The target is an SGNH/GDSL hydrolase family protein from Gaiella sp., or possibly one domain of it.

Target sequence: MVALGRSEPLWLALGDSTAQGIGASAFDRGWVGQLHGLMVADGREWRVVNLSQSGGRVRDVIGDQLPLARRLALEPALITVAVGANDLRPNRRDDLAADLETLTAVLPAGTVLGTIPGRPKTVAPFNELVRAWASRLDLRVAETGGAIIPPWRGKLAADWFHPNDVGYAMWARAFADALDMP

The site is built around an exposed target strand, W46 to N50, and its continuation through L51 and Q53. On one side lie H36 and a loop running from G21 to D28 that displays F27. On the other is a helical face bearing D64, Q65, L68, R71 and L72.

The starting design is a 63-residue minibinder: MIEFVFLFKAKNKKEKVEIIKKALKEYKNLEEGSYIIVDDSIFEVKKDKKGKLKAVYVRDLDD

Backbone model:
Amino acid sequence: MVALGRSEPLWLALGDSTAQGIGASAFDRGWVGQLHGLMVADGREWRVVNLSQSGGRVRDVIGDQLPLARRLALEPALITVAVGANDLRPNRRDDLAADLETLTAVLPAGTVLGTIPGRPKTVAPFNELVRAWASRLDLRVAETGGAIIPPWRGKLAADWFHPNDVGYAMWARAFADALDMP
Amino acid sequence: MIEFVFLFKAKNKKEKVEIIKKALKEYKNLEEGSYIIVDDSIFEVKKDKKGKLKAVYVRDLDD
Repeated sequence: MVALGRSEPLWLALGDSTAQGIGASAFDRGWVGQLHGLMVADGREWRVVNLSQSGGRVRDVIGDQLPLARRLALEPALITVAVGANDLRPNRRDDLAADLETLTAVLPAGTVLGTIPGRPKTVAPFNELVRAWASRLDLRVAETGGAIIPPWRGKLAADWFHPNDVGYAMWARAFADALDMP
Repeated sequence: MIEFVFLFKAKNKKEKVEIIKKALKEYKNLEEGSYIIVDDSIFEVKKDKKGKLKAVYVRDLDD
């Protein structure tokens, strides 16, 4: 086995616990699995390699996940990134804008980058930067930061932090919309 | 088909073993054909003769 990549086309999924589907009833009921299901229903099959990390931050995508993809000789035709919620802690937030700038600069054109979930006043300045950089750098934006609308009952996992299956369906739809899927 | 790779960092060799044991027990729908990477070591998840999941070392990264 030379690398984890096998069939084409390859979808590389990056990010944090949300890309791992933490909070869902099963890993394939997180947004990555649900989006894959929508793609199959739309007549497209992708091989998904998911390098996301529980607790992952923007700098972990830059410093761990993207380099790991290169070390594994992966040649993705699609990259999705959902990250930033773990960067919103007060002791991490000062670097977030710079880390997002670095991330957007190193991502290939056509990558789909999710907006950061969190309290609106907290995330709005960062998500405005994400949208501006993505526009200039030909990245697509999935509006995950606002995808789960109130009321939250029935949309979040028991920890009231991670989405459940229903919440992840809304995230999957946000990514599908960014990919212009019907 | 979705091929999940579960990436972890370990503080030491003992934690590396415990991370793999916990992943095999606690990650719902971790299945045969998945991969676990702890630091630079790659493991493939396989089933034994009793259908129980195990992690089988494959190689280090850059090998």

Its first strand pairs with the target's through backbone hydrogen bonds from binder E3 and V5 to target V48 and N50, while its loops reach toward the flanks. All structures and outcomes here are computed, not measured, with each mutation's effect deduced from how favorable the predicted interface looks. Every candidate is made from and compared with the working design, the best one so far.

The first candidate pairs F4N with N29Q. Binder F4, on the pairing strand, rests against target F27 and N50, and N29, in a loop, hydrogen bonds to target D28. The pair is predicted to be tolerated but no improvement, so the starting design stays. N4 still touches F27 and adds a hydrogen bond to N50, while Q29 reaches the backbone of target G21 and A24. New polar contacts may offset the lost ring.

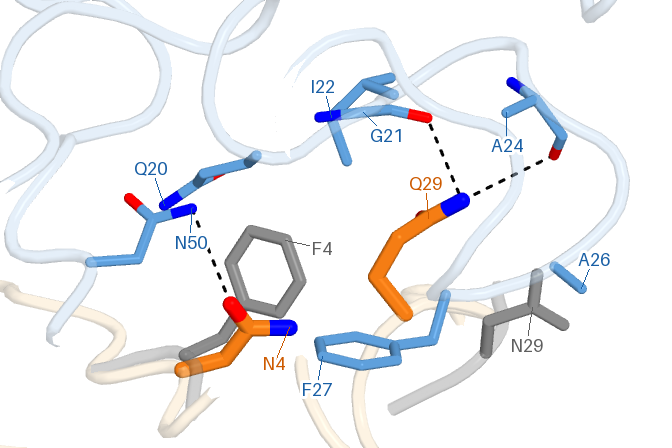
F4N and N29Q near target G21, A24, F27 and N50, with the old binder laid onto the new pose; old side chains are gray, new ones orange and target residues blue. Only one of the repeated predictions is pictured each time, with dashes for its possible hydrogen bonds; the text counts only contacts that most of the models share.

K9L replaces a loop lysine, just past the pairing strand, that forms a salt bridge with target D64. Predicted affinity decreases, and the mutation is dropped. The model cannot place this binder reliably, so there are no new contacts to read. Leucine cannot pair with a carboxylate, which suggests that the salt bridge helps position the binder.

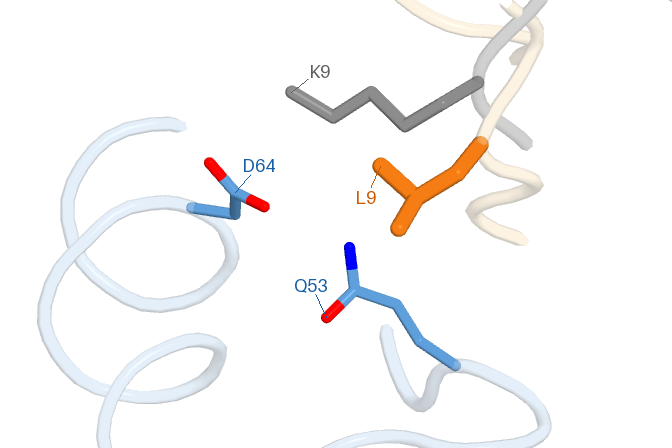
K9L with target Q53 and D64.

L7I alters a strand residue lying against target Q53 and L68. It is predicted to be advantageous and enters the working design. I7 touches the same two residues, so the contacts alone do not explain the gain. Isoleucine branches at its beta carbon and favors strand geometry, which may steady this segment while keeping it hydrophobic.

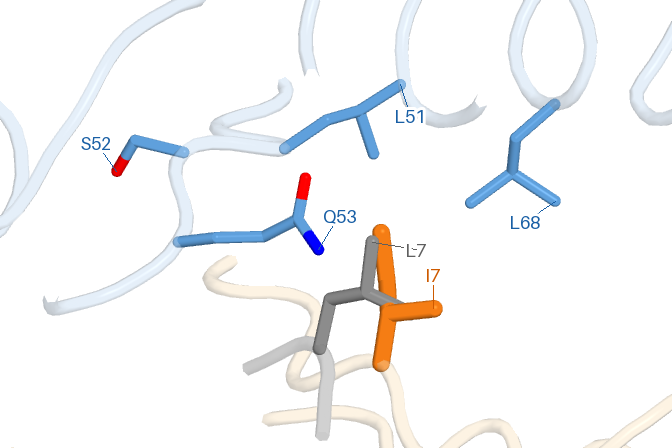
L7I among target L51, S52, Q53 and L68.

Next come V5I and E31Q. Binder V5 bonds to the backbone of target N50 and leans on L51, and E31, in a loop, lies against target F27. Together they are predicted to diminish binding, and neither is kept. I5 preserves valine's contacts, whereas Q31 only grazes F27. That looser contact could matter, but this candidate cannot separate the two mutations.

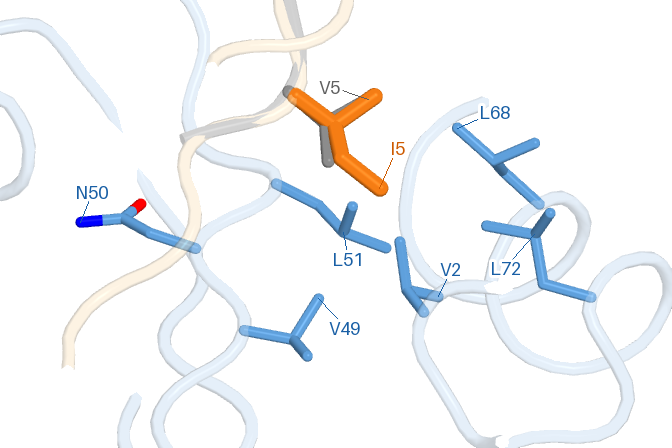
V5I beside target V49, N50, L51, L68 and L72.

Another candidate combines E3T, F4N, N29Q and E31Q. Besides its strand pairing, binder E3 makes a salt bridge with target R47. In the working design, F4 touches target Q20, F27 and N50, N29 bonds to the backbone of Q20, and both N29 and E31 contact F27. Predicted affinity increases, and all four are carried forward.

T3 gives up the salt bridge but keeps the backbone bonds and meets target A3. N4 makes only light contact, Q29 bonds to the backbone of target G21, and Q31 lies on F27. Threonine suits strands, and E3T is the only mutation here not seen before, but it is never tested alone, so the credit belongs to the group.

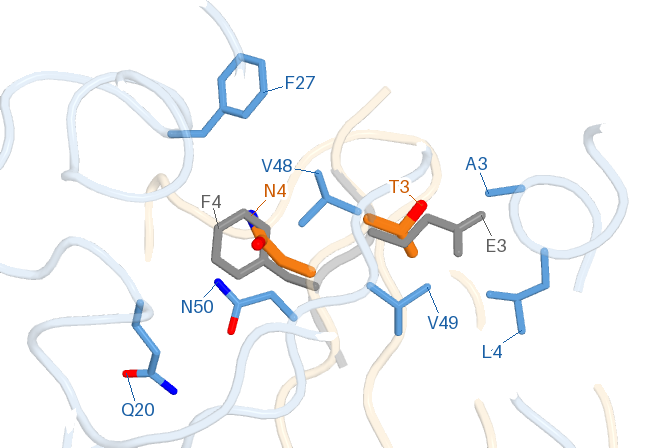
E3T and F4N with target A3, F27, V48 and N50.

K28R and R59E change two binder residues at the margins: K28 brushes the target loop from A24 to F27, and R59, on the fourth strand, brushes target L72. The combination is predicted to be damaging and is set aside. R28 gains a hydrogen bond to the backbone of target A24, and E59 grazes target M1, but binder D62 loses its salt bridge with target R71. A new hydrogen bond may not repay a loss elsewhere.

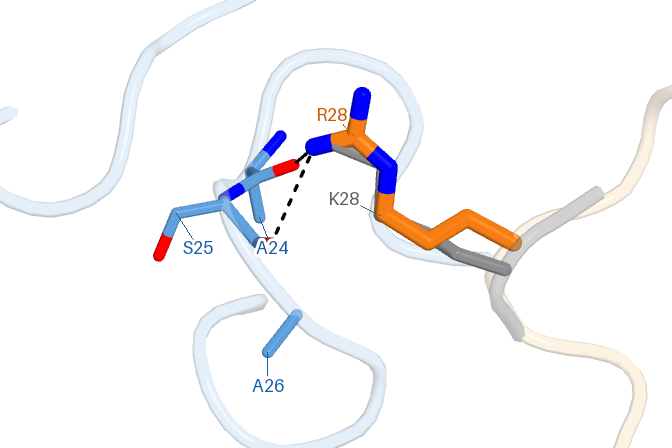
K28R next to target A24, S25 and A26.

F6Y adds a hydroxyl to a strand phenylalanine that rests on target Q20. Predicted affinity falls, so F6 stays. Y6 still touches Q20, but binder Y27 leaves target I22 and the bridge from binder D62 to target R71 disappears. The hydroxyl may shift how the binder sits, though the local contacts reveal no cause.

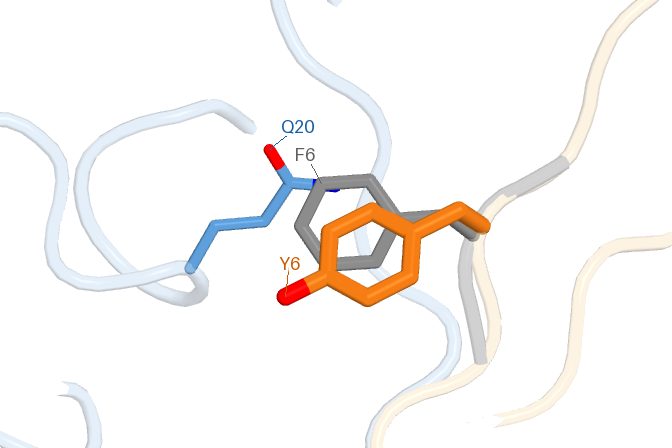
F6Y with target Q20.

K16A changes a binder helix residue with no lasting target contact, and its companion I37V shortens a second-strand residue that touches target L68. This pair is predicted to boost binding and joins the working design. A16 remains away from the target, and V37 only skims L68. Elsewhere, binder K28 now bonds to the backbone of target A24 and lies against A26. Alanine favors helices and valine suits strands, so the benefit may come through the binder's own fold, with neither mutation isolated.

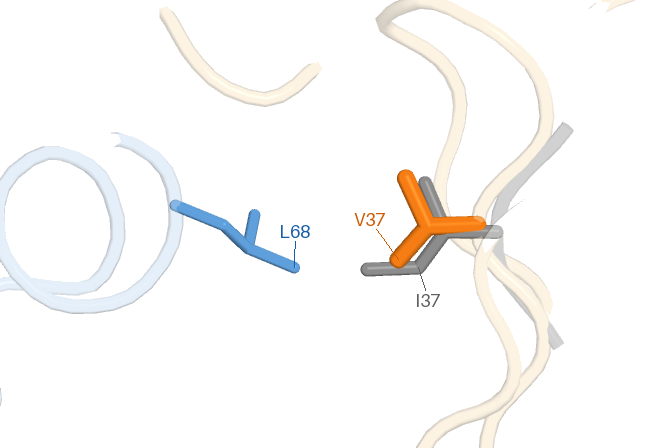
I37V with target L68.

K28I and Q31T both alter the binder loop, where K28 holds target A24 and A26 and Q31 covers target F27. Predicted affinity decreases sharply, and both are discarded. I28 touches target S25 and A26 but loses the hydrogen bond, and T31 has no stable partner. Short, branched side chains probably lack the reach of the long, flexible ones they replace.

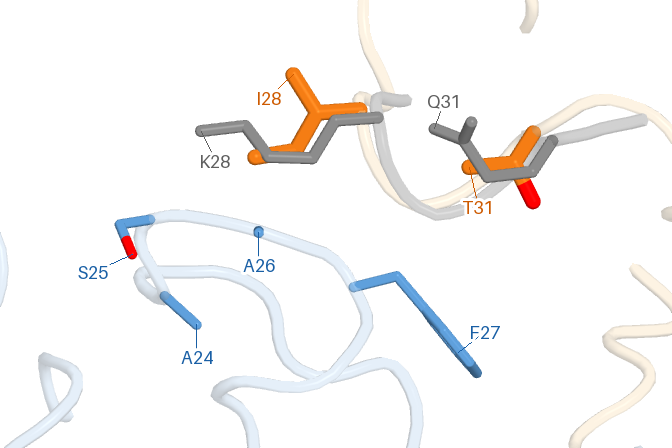
K28I and Q31T along target A24, S25, A26 and F27.

The following candidate carries N4D and Q31I. Binder N4 lightly touches target F27 and N50, and Q31 rests on F27. The pair is predicted to be strongly damaging, leaving the working design unchanged. Both new residues keep those contacts, yet binder F6, Y27 and K28 lose their packing against target Q20, I22 and A26. A negative charge beside an aromatic ring, or a stiffer loop, could be unsettling this whole flank.

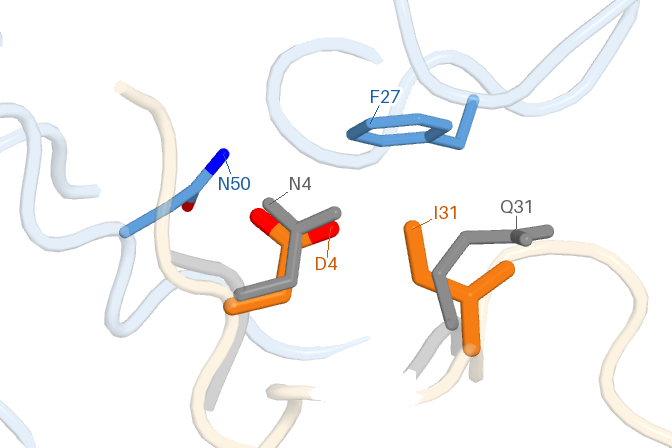
N4D and Q31I with target F27 and N50.

I7T, K9S, L61H and D62Q all face the target's helical side. Binder I7 now nestles among target L51, Q53, Q65 and L68, and K9 pairs with D64. Near the binder's end, L61 covers target L68, R71 and L72, and D62 pairs with R71. The set is predicted to diminish binding greatly and is not kept.

T7 makes just a hydrogen bond to target Q53, S9 has no steady contact, H61 bonds to R71 but leaves L72, and Q62 only brushes R71. Binder D40 loses its bridge to R71 too. The new hydrogen bonds seem a poor exchange for hydrophobic packing and charge pairing, though the blame cannot be divided.

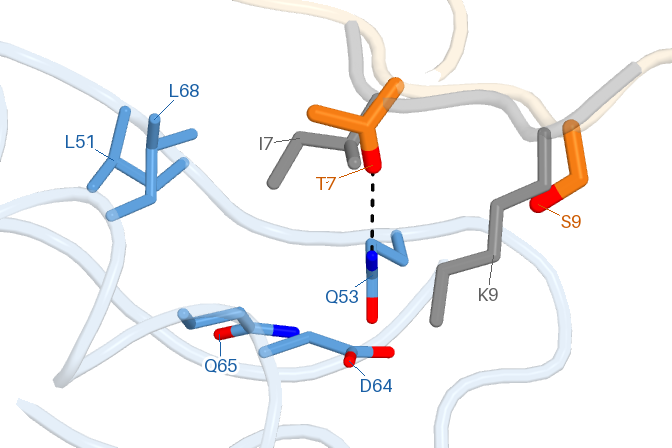
I7T and K9S facing target L51, Q53, D64, Q65 and L68.

V5I now appears alone, at the valine that pairs with target N50 and touches L51. It is predicted to be tolerated, with no clear gain, so V5 remains. I5 keeps both contacts and also reaches target V49. There seems to be room for an extra carbon, and V5I alone may not explain the earlier decline with E31Q, although the background has since changed.

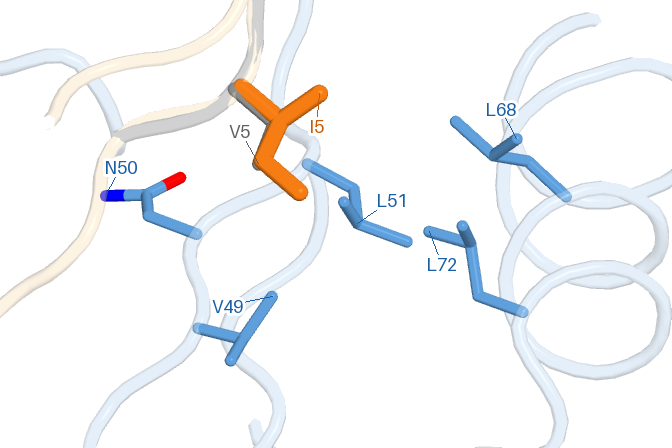
V5I with target V49, N50 and L51.

F6A and Q31M replace the binder residues resting on target Q20 and F27, respectively. Predicted affinity decreases, and neither is adopted. Neither A6 nor M31 holds a steady contact, and binder Y27 and K28 also let go of the target loop. Alanine is probably too short to reach Q20, while methionine's result hints that length alone is not enough at position 31.

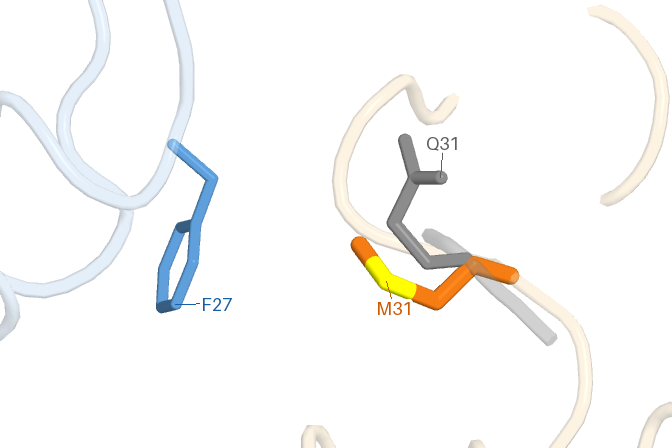
Q31M with target F27.

I2M is combined with K9L, changing both ends of the pairing segment: binder I2 sits against target H36 and V48, and K9 bridges to D64. A large loss of affinity is predicted, and the candidate is dropped. Again no reliable pose emerges. Since K9L alone already had that effect on the pose, little can be concluded about methionine at position 2.

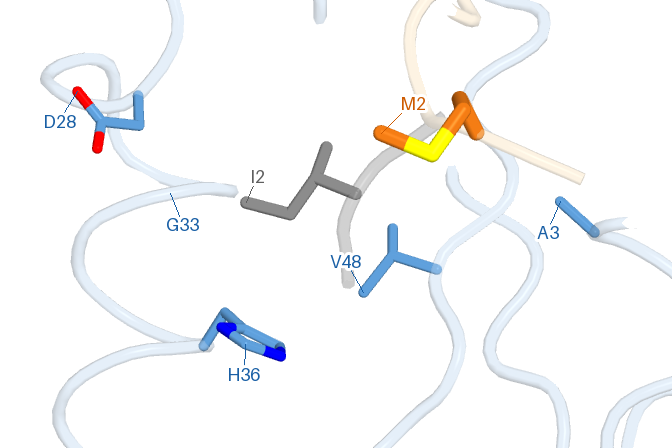
I2M near target G33, H36 and V48, with the variant laid onto the earlier design's pose.

I7Y and D40E enlarge two binder residues, the isoleucine among target L51, Q53, Q65 and L68 and the loop aspartate paired with target R71. They are predicted to diminish binding severely, so both are left out. E40 keeps the salt bridge, while Y7 touches target Q53, D64 and L68 but loses L51 and Q65. The ring may be too bulky for this spot, although D40E could contribute.

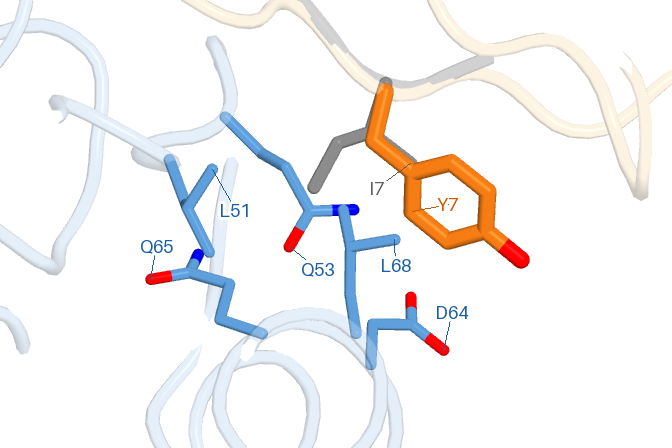
I7Y among target L51, Q53, D64, Q65 and L68.

The best design overall is therefore the one completed by K16A and I37V, which also carries E3T, F4N, L7I, N29Q and E31Q. Its modelled interface is confident, and its predicted binding is far better than that of the start.

Final sequence: MITNVFIFKAKNKKEAVEIIKKALKEYKQLQEGSYIVVDDSIFEVKKDKKGKLKAVYVRDLDD

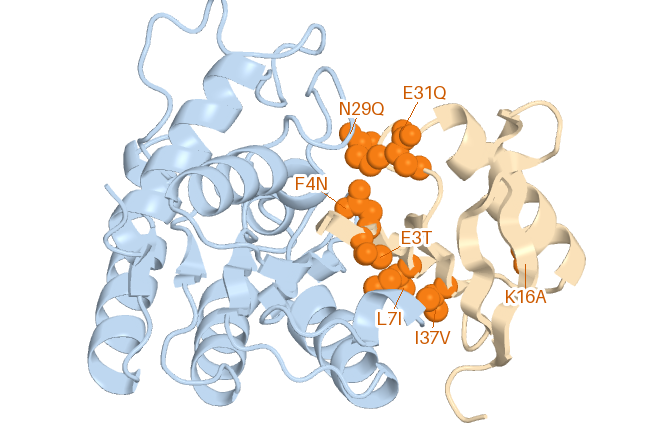
The whole final complex, with the target pale blue, the binder pale orange and side chains that differ from the start as orange spheres.

For this target, the predictions favor a binder strand whose backbone, at positions 1, 3 and 5, pairs with target W46, V48 and N50. Beta-branched side chains suit it: isoleucine at 2 against target H36 and V48, threonine at 3, valine or isoleucine at 5 over L51, and especially isoleucine at 7, between L51 and L68. Phenylalanine is preferred at 6, against target Q20, and neutral asparagine serves at 4.

On the helical flank, the predictions favor keeping binder K9 opposite target D64, D40 and D62 opposite R71, and L61 over L68 and L72. On the loop flank, they favor long polar side chains, with binder K28 and Q29 bonding to the target backbone and Q31 on target F27. The clearest things to avoid are leucine at 9 and tyrosine at 6, each unfavorable alone. Evidence from combined mutations also argues against threonine or tyrosine at 7, aspartate at 4, and beta-branched residues at 28 and 31.